Substitutions in a helical minibinder against a DUF2538 protein

The target was a DUF2538 domain-containing protein from Staphylococcaceae, and the sequence used may represent one domain of it. Its binding site was largely helical, with nonpolar side chains bordered by charged residues and short loops.

Target sequence: MRKSYDKVTNIHEMMDNLEELIKNSNQPKIENEYFYLNHEHKELYLSLRSYFSESENNPSVDAACYITAIPEIYEVVNIFDHIFPLDWINHNGKLSDEFKKLRPHMQYIALAAAEASNIKFNTRPALSLGMDYWNIEQLKVFWQYTIIRRKNAM

Starting binder, 68 residues: HKTPLELEREAVIDEGLDWLAAMKQEVEAAEANGDDSPETTRRFSNRVFLQSMKYVAEASEIKAEIDA

In silico complex, binder last:
């Protein structure tokens, strides 16, 4: 099990980072061919990718941004307290309160993505649970995650 | 001699920086008044992130037009 620790990002450090992003304002063009649940998911993903600049060269960070940008998830988490965009799932080695607020289908998506990122919990296999419960859109979301996660494997 | 698009982009960036500076002052005022709970910090962080990224997106779109 990967040790997880909460690093609280100071809001002032966040604002310093945003100041530099505004000054440079050179966002890459959006990948229009990816599947998105809706326009909000797409806009949040692009914003998180720009903020977590490592995502440009790290498919794991990139794919984590894609999952956490799901509006239902983004609404309940404080992603900016964390270095890795899926670390919000873990609080001191246990499932976080934010995670517990999610509906089961979203929990399974987040857990499956976390497991693929070596953030593991003593739970039933989330992918197996997801495959029994995900509707078509949720399957497309998870499939898109796997494509982003492996974009540099070619 | 800057082009009109370059001036437009600079105006968006300047507006974004001014807005962010105002947000820094608002956060500092809240902290000075003891309003620095995790929930308050989360609300500020979300506001600051979403609005800042709107400025970034707008200025980036103009940059793409300049480079075309």

The binder's first helix lay along the target stretch from I11 to S25. Its second helix touched that stretch too, and reached the target's S47 to Y51 and Y74 to F80. All structures and effects described here were predicted by computation and judged at the interface, not measured. Each mutant was made from the best design so far, the incumbent, and compared with it.

The T41V mutant was about as likely to bind, by the model, as the starting design. On the second helix, threonine and valine alike only grazed the target's I11. They are similar in shape, so the hydroxyl apparently mattered little. The starting design remained the incumbent.

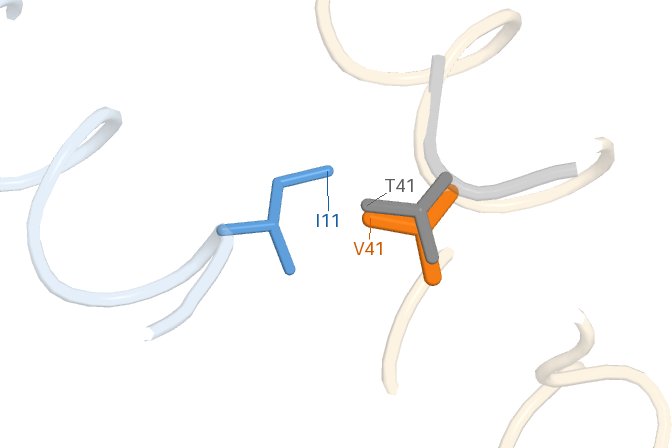
T41V beside the target's I11, with the old side chain in gray, the new one in orange and target residues in blue. Each close-up shows one of several predicted models, with close polar atoms joined by dashes; the text goes by what most predictions agree on, which may be fewer bonds.

M53D was strongly disfavored by the calculation. Methionine, on the second helix, had rested against the target's S47. Aspartate kept that contact and formed hydrogen bonds to the target's S47 and Q27, but the binder's V48 and L50 lost packing. The new bonds probably could not repay the cost of stripping water from a charged group.

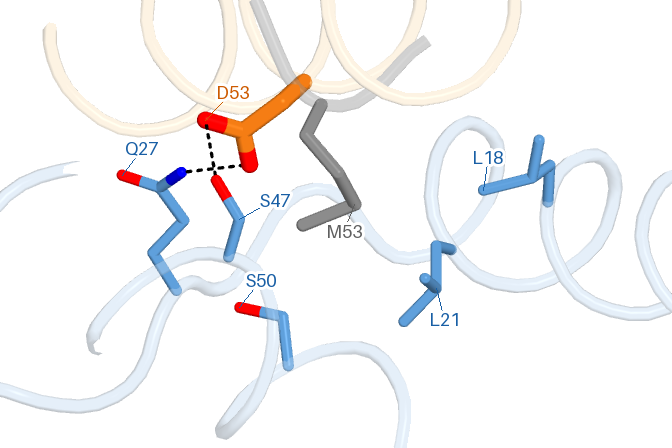
M53D with the target's L18, L21, Q27, S47 and S50.

With M53K, the binder became much less likely to bind, by the model. Lysine still lay against the target's S47, while the binder's L50 left the target's Y74 and its R9 lost a hydrogen bond to the target's N24 backbone. Since both charges fared badly, position 53 seemed to prefer an uncharged side chain.

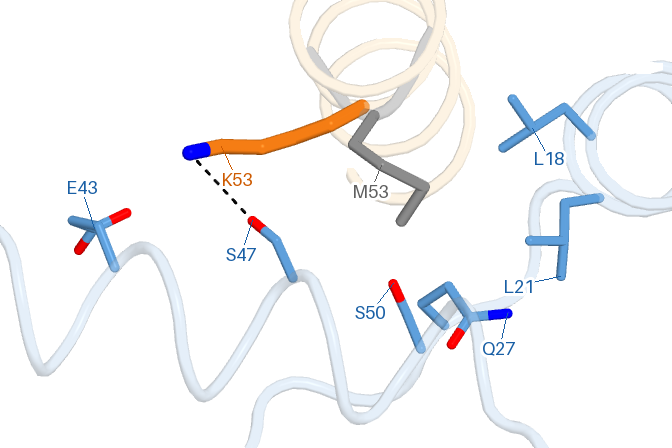
M53K with the target's L18, L21, Q27, E43, S47 and S50.

The calculation heavily disfavored I13A. Isoleucine, on the first helix, had packed against the target's I22 and S25, whereas alanine scarcely reached I22. The binder shifted, and its R9 traded backbone hydrogen bonds at the target's N24 and S25 for a bond to N26. Isoleucine's bulk may have held this end in place.

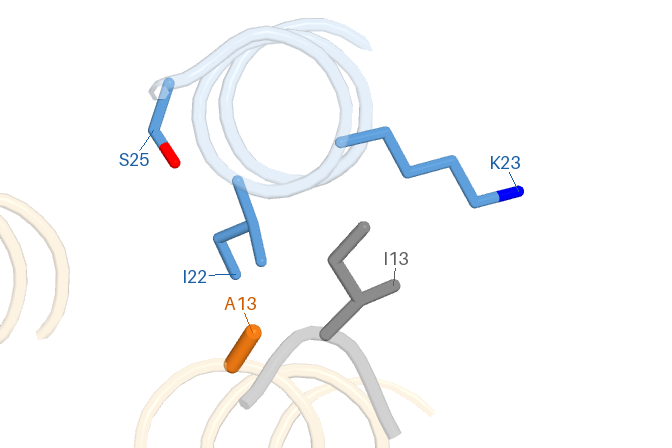
I13A with the target's I22, K23 and S25.

A mutant combining M23R, F49L and M53F was far less likely to bind, by the model, and could not be placed reliably on the target. The binder's M23 had only brushed the target's M15, while F49 had sat among the target's M14, S47, L48, Y51, Y74 and F80. Shrinking F49 or stiffening position 53 might have spoiled the fit, but no single substitution could be blamed.

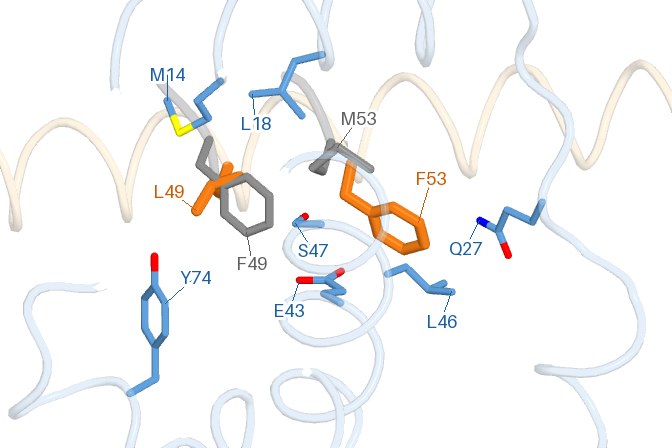
F49L and M53F with the target's M14, L18, Q27, E43, L46, S47 and Y74.

L20D was sharply disfavored by the calculation, and also left the binder's position uncertain. From the middle of the first helix, leucine had covered the target's M15, L18 and E19. Aspartate would remove that nonpolar cover and bring a negative charge near the glutamate, a plausible double penalty.

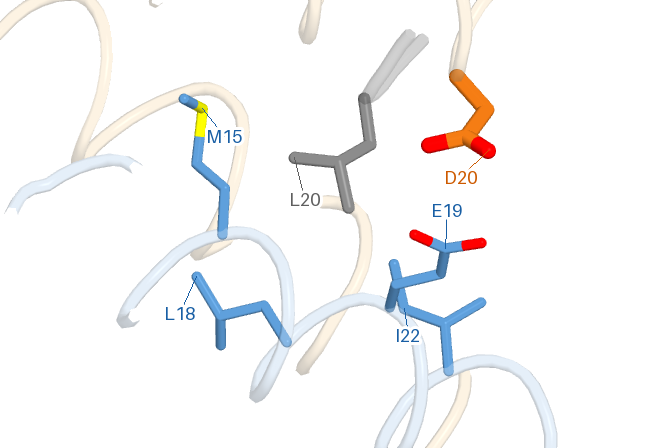
L20D, laid onto the earlier design's pose, with the target's M15, L18, E19 and I22.

N46W made the binder more likely to bind, by the model. Asparagine, on the second helix, had packed against and hydrogen-bonded to the target's Y74. Tryptophan spread over the target's L44, L48, Y74, I79 and F80, with hydrogen bonds to the backbone of Y74 and V77. Filling this nonpolar area apparently outweighed the binder's F49 and L50 losing Y74. This mutant became the incumbent.

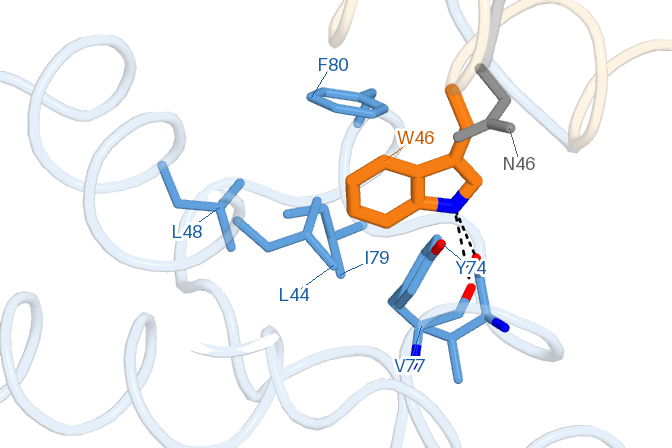
N46W with the target's L44, L48, Y74, V77, I79 and F80.

The next mutant carried E28K, W46N and A57K, and the calculation favored it. Binder position 28 stayed at the fringe of the target's H12. The restored asparagine gave up tryptophan's broad packing but hydrogen-bonded to the backbone of the target's Y74 and V77. Where A57 had lacked a steady partner, K57 lay against the target's Q27 and formed a salt bridge with E43. That bridge was an attractive explanation, although the lysines were not tested separately. The new incumbent differed from the start only by E28K and A57K.

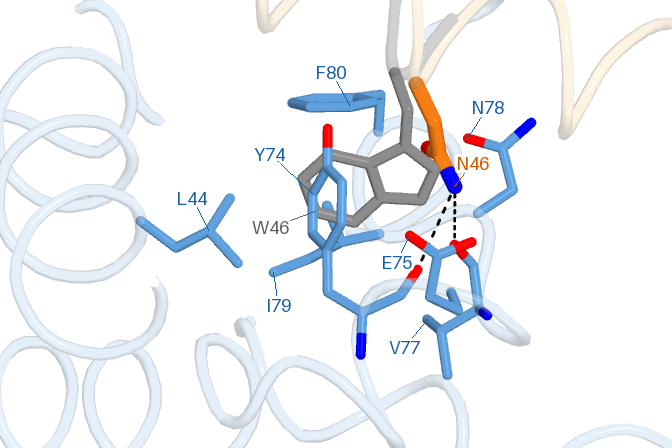
W46N with the target's L44, Y74, E75, V77, N78, I79 and F80.

A59Q left the binder much less likely to bind, by the model. Both side chains, late in the second helix, made only glancing contact with the target's S25, so the local contacts explained little. The whole binder moved, however, and its K24 lost a salt bridge to the target's D16. There may have been too little room for a longer side chain.

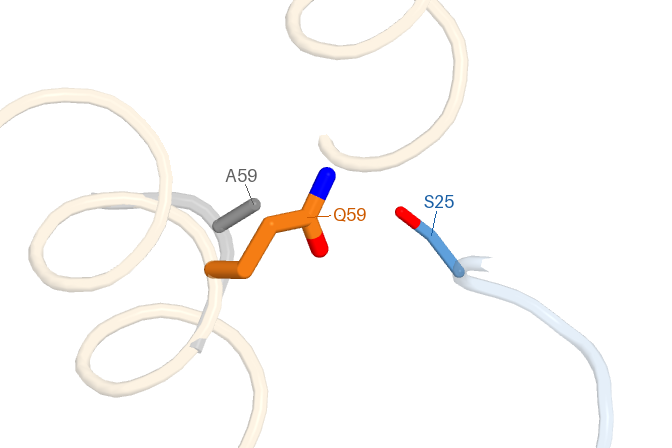
A59Q near the target's S25, with the old binder laid onto the new pose.

Together, I13V, V48M and A59L were strongly disfavored by the calculation. Valine loosened the hold on the target's I22, while M48 packed against the target's I11 and M15, and L59 against I22 and S25. Meanwhile the binder's K24 lost its salt bridges to the target's D16 and E19. Added packing thus did not ensure a better design, though the responsible substitution was unclear.

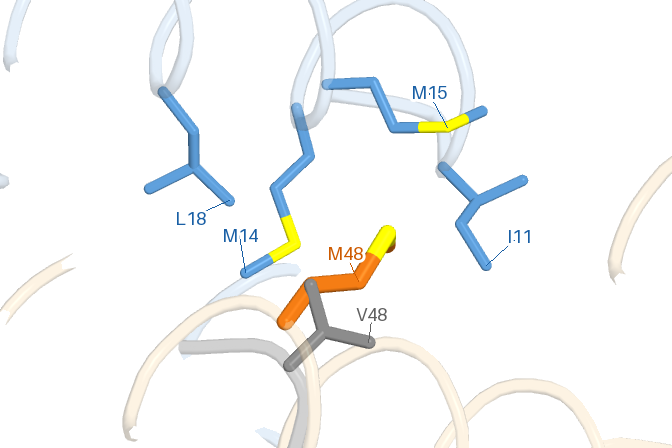
V48M with the target's I11, M14, M15 and L18.

The combination of L17E, F49L and M53K was far less likely to bind, by the model, and no dependable placement emerged. The binder's L17 had packed against the target's E19, I22 and K23, so glutamate would put a charge on a nonpolar contact beside another acid. M53K had already fared badly alone, however, so the other substitutions could not be judged.

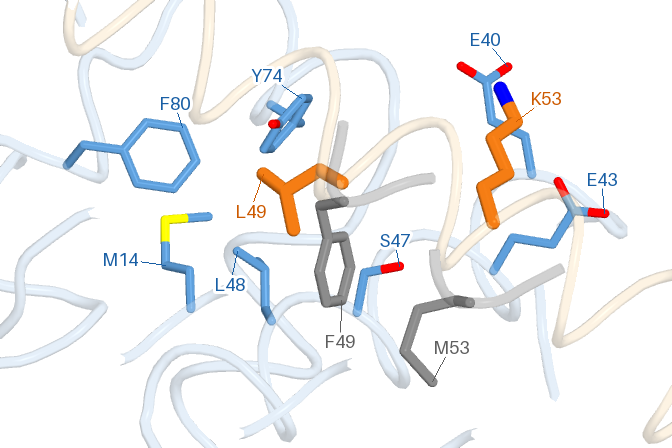
F49L and M53K with the target's M14, E40, E43, S47, L48, Y74 and F80.

The calculation disfavored a mutant with K24R, R42K and F44M. R24 preserved the salt bridges to the target's D16 and E19. R42 had hydrogen-bonded to the target's E75 backbone and lain along V76, V77 and N78, whereas K42 engaged only V77. M44 hardly reached the target's I11, where F44 had packed on both I11 and M15. The thinner contacts on the second helix were the likelier cause, though neither was isolated.

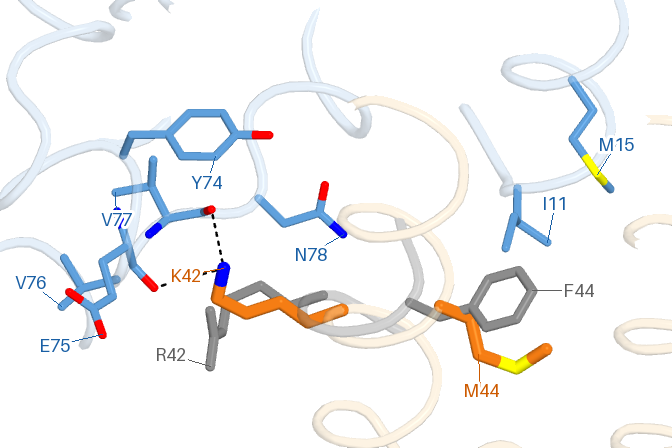
R42K and F44M with the target's I11, M15 and Y74 through N78.

Combining F49L, S60D and I66V gave a mutant much less likely to bind, by the model. Leucine picked up the target's M14 but lost L18, L48 and Y51. D60 lacked serine's hydrogen bond to the target's S25 backbone, and binder position 66 had no lasting target contact in either form. Either interface substitution could have accounted for the drop.

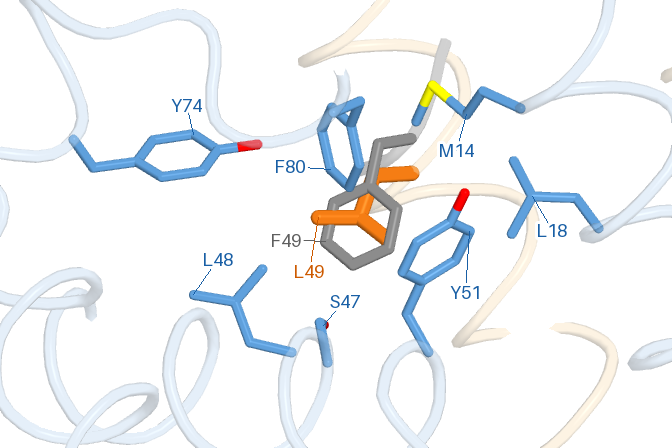
F49L with the target's M14, L18, S47, L48, Y51, Y74 and F80.

I13S was heavily disfavored by the calculation. Serine barely reached the target's I22, and the binder shifted, separating its L17 from the target's E19 and its K24 from D16. Alanine had behaved similarly, which suggested that lost bulk mattered more than added polarity.

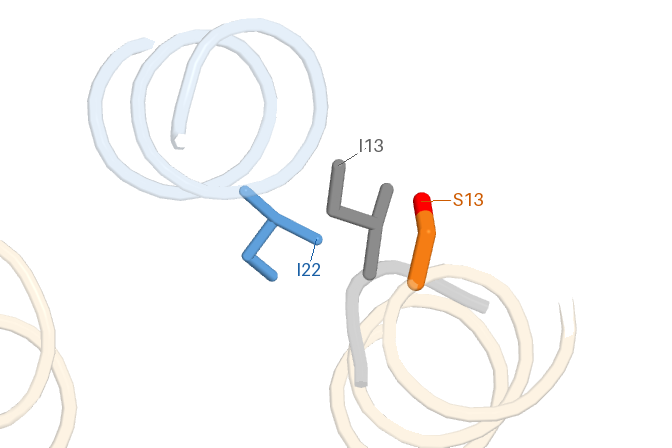
I13S near the target's I22, with the old binder laid onto the new pose.

G16A made the binder less likely to bind, by the model. Glycine, on the first helix, had only skimmed the target's I22, and alanine packed against it. Elsewhere the binder's F49 lost the target's L18, and its N46 rearranged its bonds to Y74. Alanine usually stabilizes a helix better than glycine, but here its methyl group may have prevented a close approach.

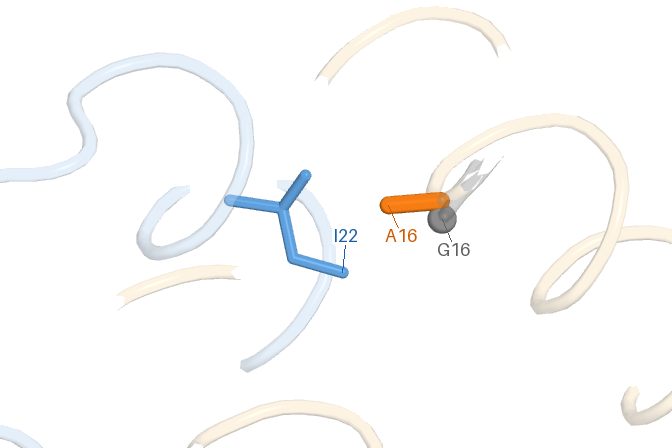
G16A beside the target's I22.

On its own, F49L was strongly disfavored by the calculation. Leucine retained the target's S47, Y51, Y74 and F80 but missed L18 and L48, and the binder's F44 and L50 also lost packing. The broad ring seemed necessary to span this pocket. This substitution could have sufficed to sink each earlier combination that contained it.

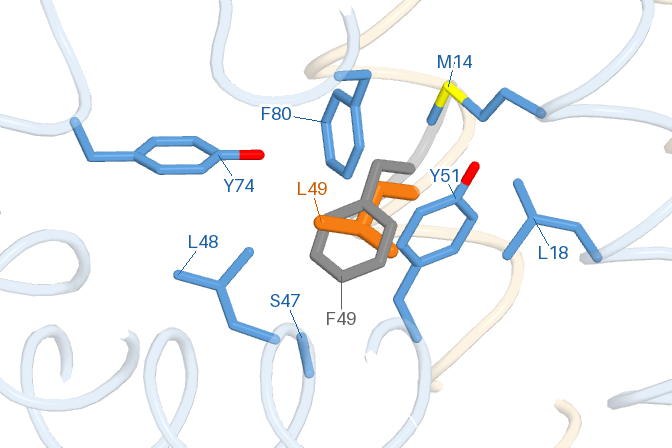
F49L with the target's M14, L18, S47, L48, Y51, Y74 and F80.

M23R alone was more likely to bind, by the model. Arginine, like methionine, merely brushed the target's M15, and the only packing gained was between the binder's I13 and the target's S25. These contacts did little to explain the result, though a positive charge may have suited the target's acidic D16 and E19 from a distance. M23R joined E28K and A57K in the incumbent.

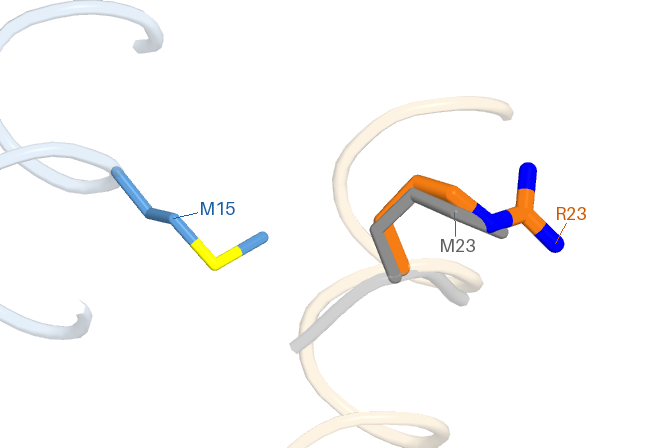
M23R near the target's M15.

The calculation strongly disfavored L20I, E31N and S45E together. Isoleucine kept the target's L18 and E19 but lost M15 and I22, and N31 gave up glutamate's hydrogen bond to the target's H12. E45 gained packing against the target's I11, M14 and F80, at the price of placing a charge among nonpolar groups. Any of these could have contributed, and the incumbent stood.

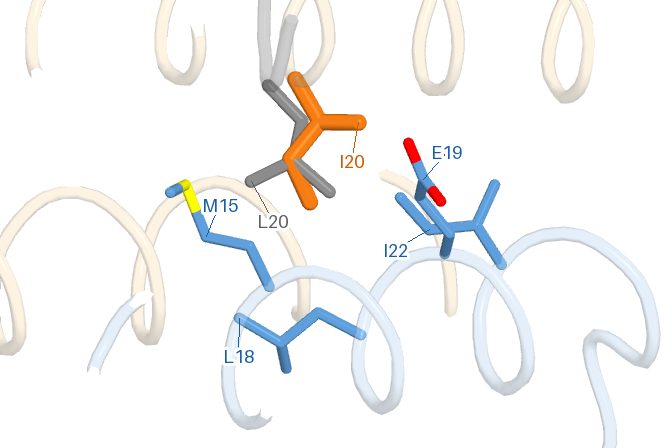
L20I with the target's M15, L18, E19 and I22.

The best design overall carried M23R, E28K and A57K. It was far more likely to bind, by the model, than the starting design, and its interface was predicted with confidence.

Final sequence: HKTPLELEREAVIDEGLDWLAARKQEVKAAEANGDDSPETTRRFSNRVFLQSMKYVKEASEIKAEIDA

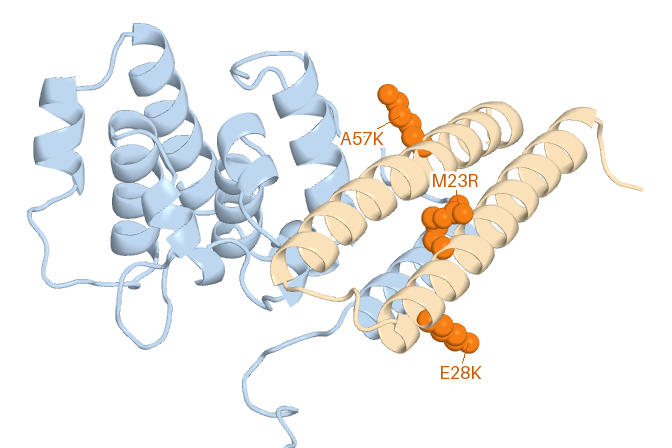
The final complex, with the target in pale blue, the binder in pale orange and the side chains that differ from the start as orange spheres.

For this target, the predictions favored a closely fitted nonpolar core. On the binder's first helix, that meant isoleucine at 13 against the target's I22, glycine at 16, and leucine at 20 across the target's M15, L18 and I22. On the second, it meant phenylalanine at 49 in the pocket around the target's L48, Y51, Y74 and F80, methionine at 53, and a small residue at 59. Position 46 accommodated either tryptophan's packing or asparagine's hydrogen bonds. The binder's L17, R42 and F44 also contributed contacts, but were changed only in combinations.

Around that core, the favored design paired the binder's K24 with the target's D16 and E19, K57 with E43, and E31 with H12, while the binder's R9 and S60 bonded to the backbone from the target's N24 to Q27. All the retained substitutions added positive charge at the edges, though only M23R was tested alone. The predictions argued against aspartate at binder position 20, either charge at 53, smaller side chains at 13 or 49, and larger ones at 16 or 59, even where a substitution made a new contact.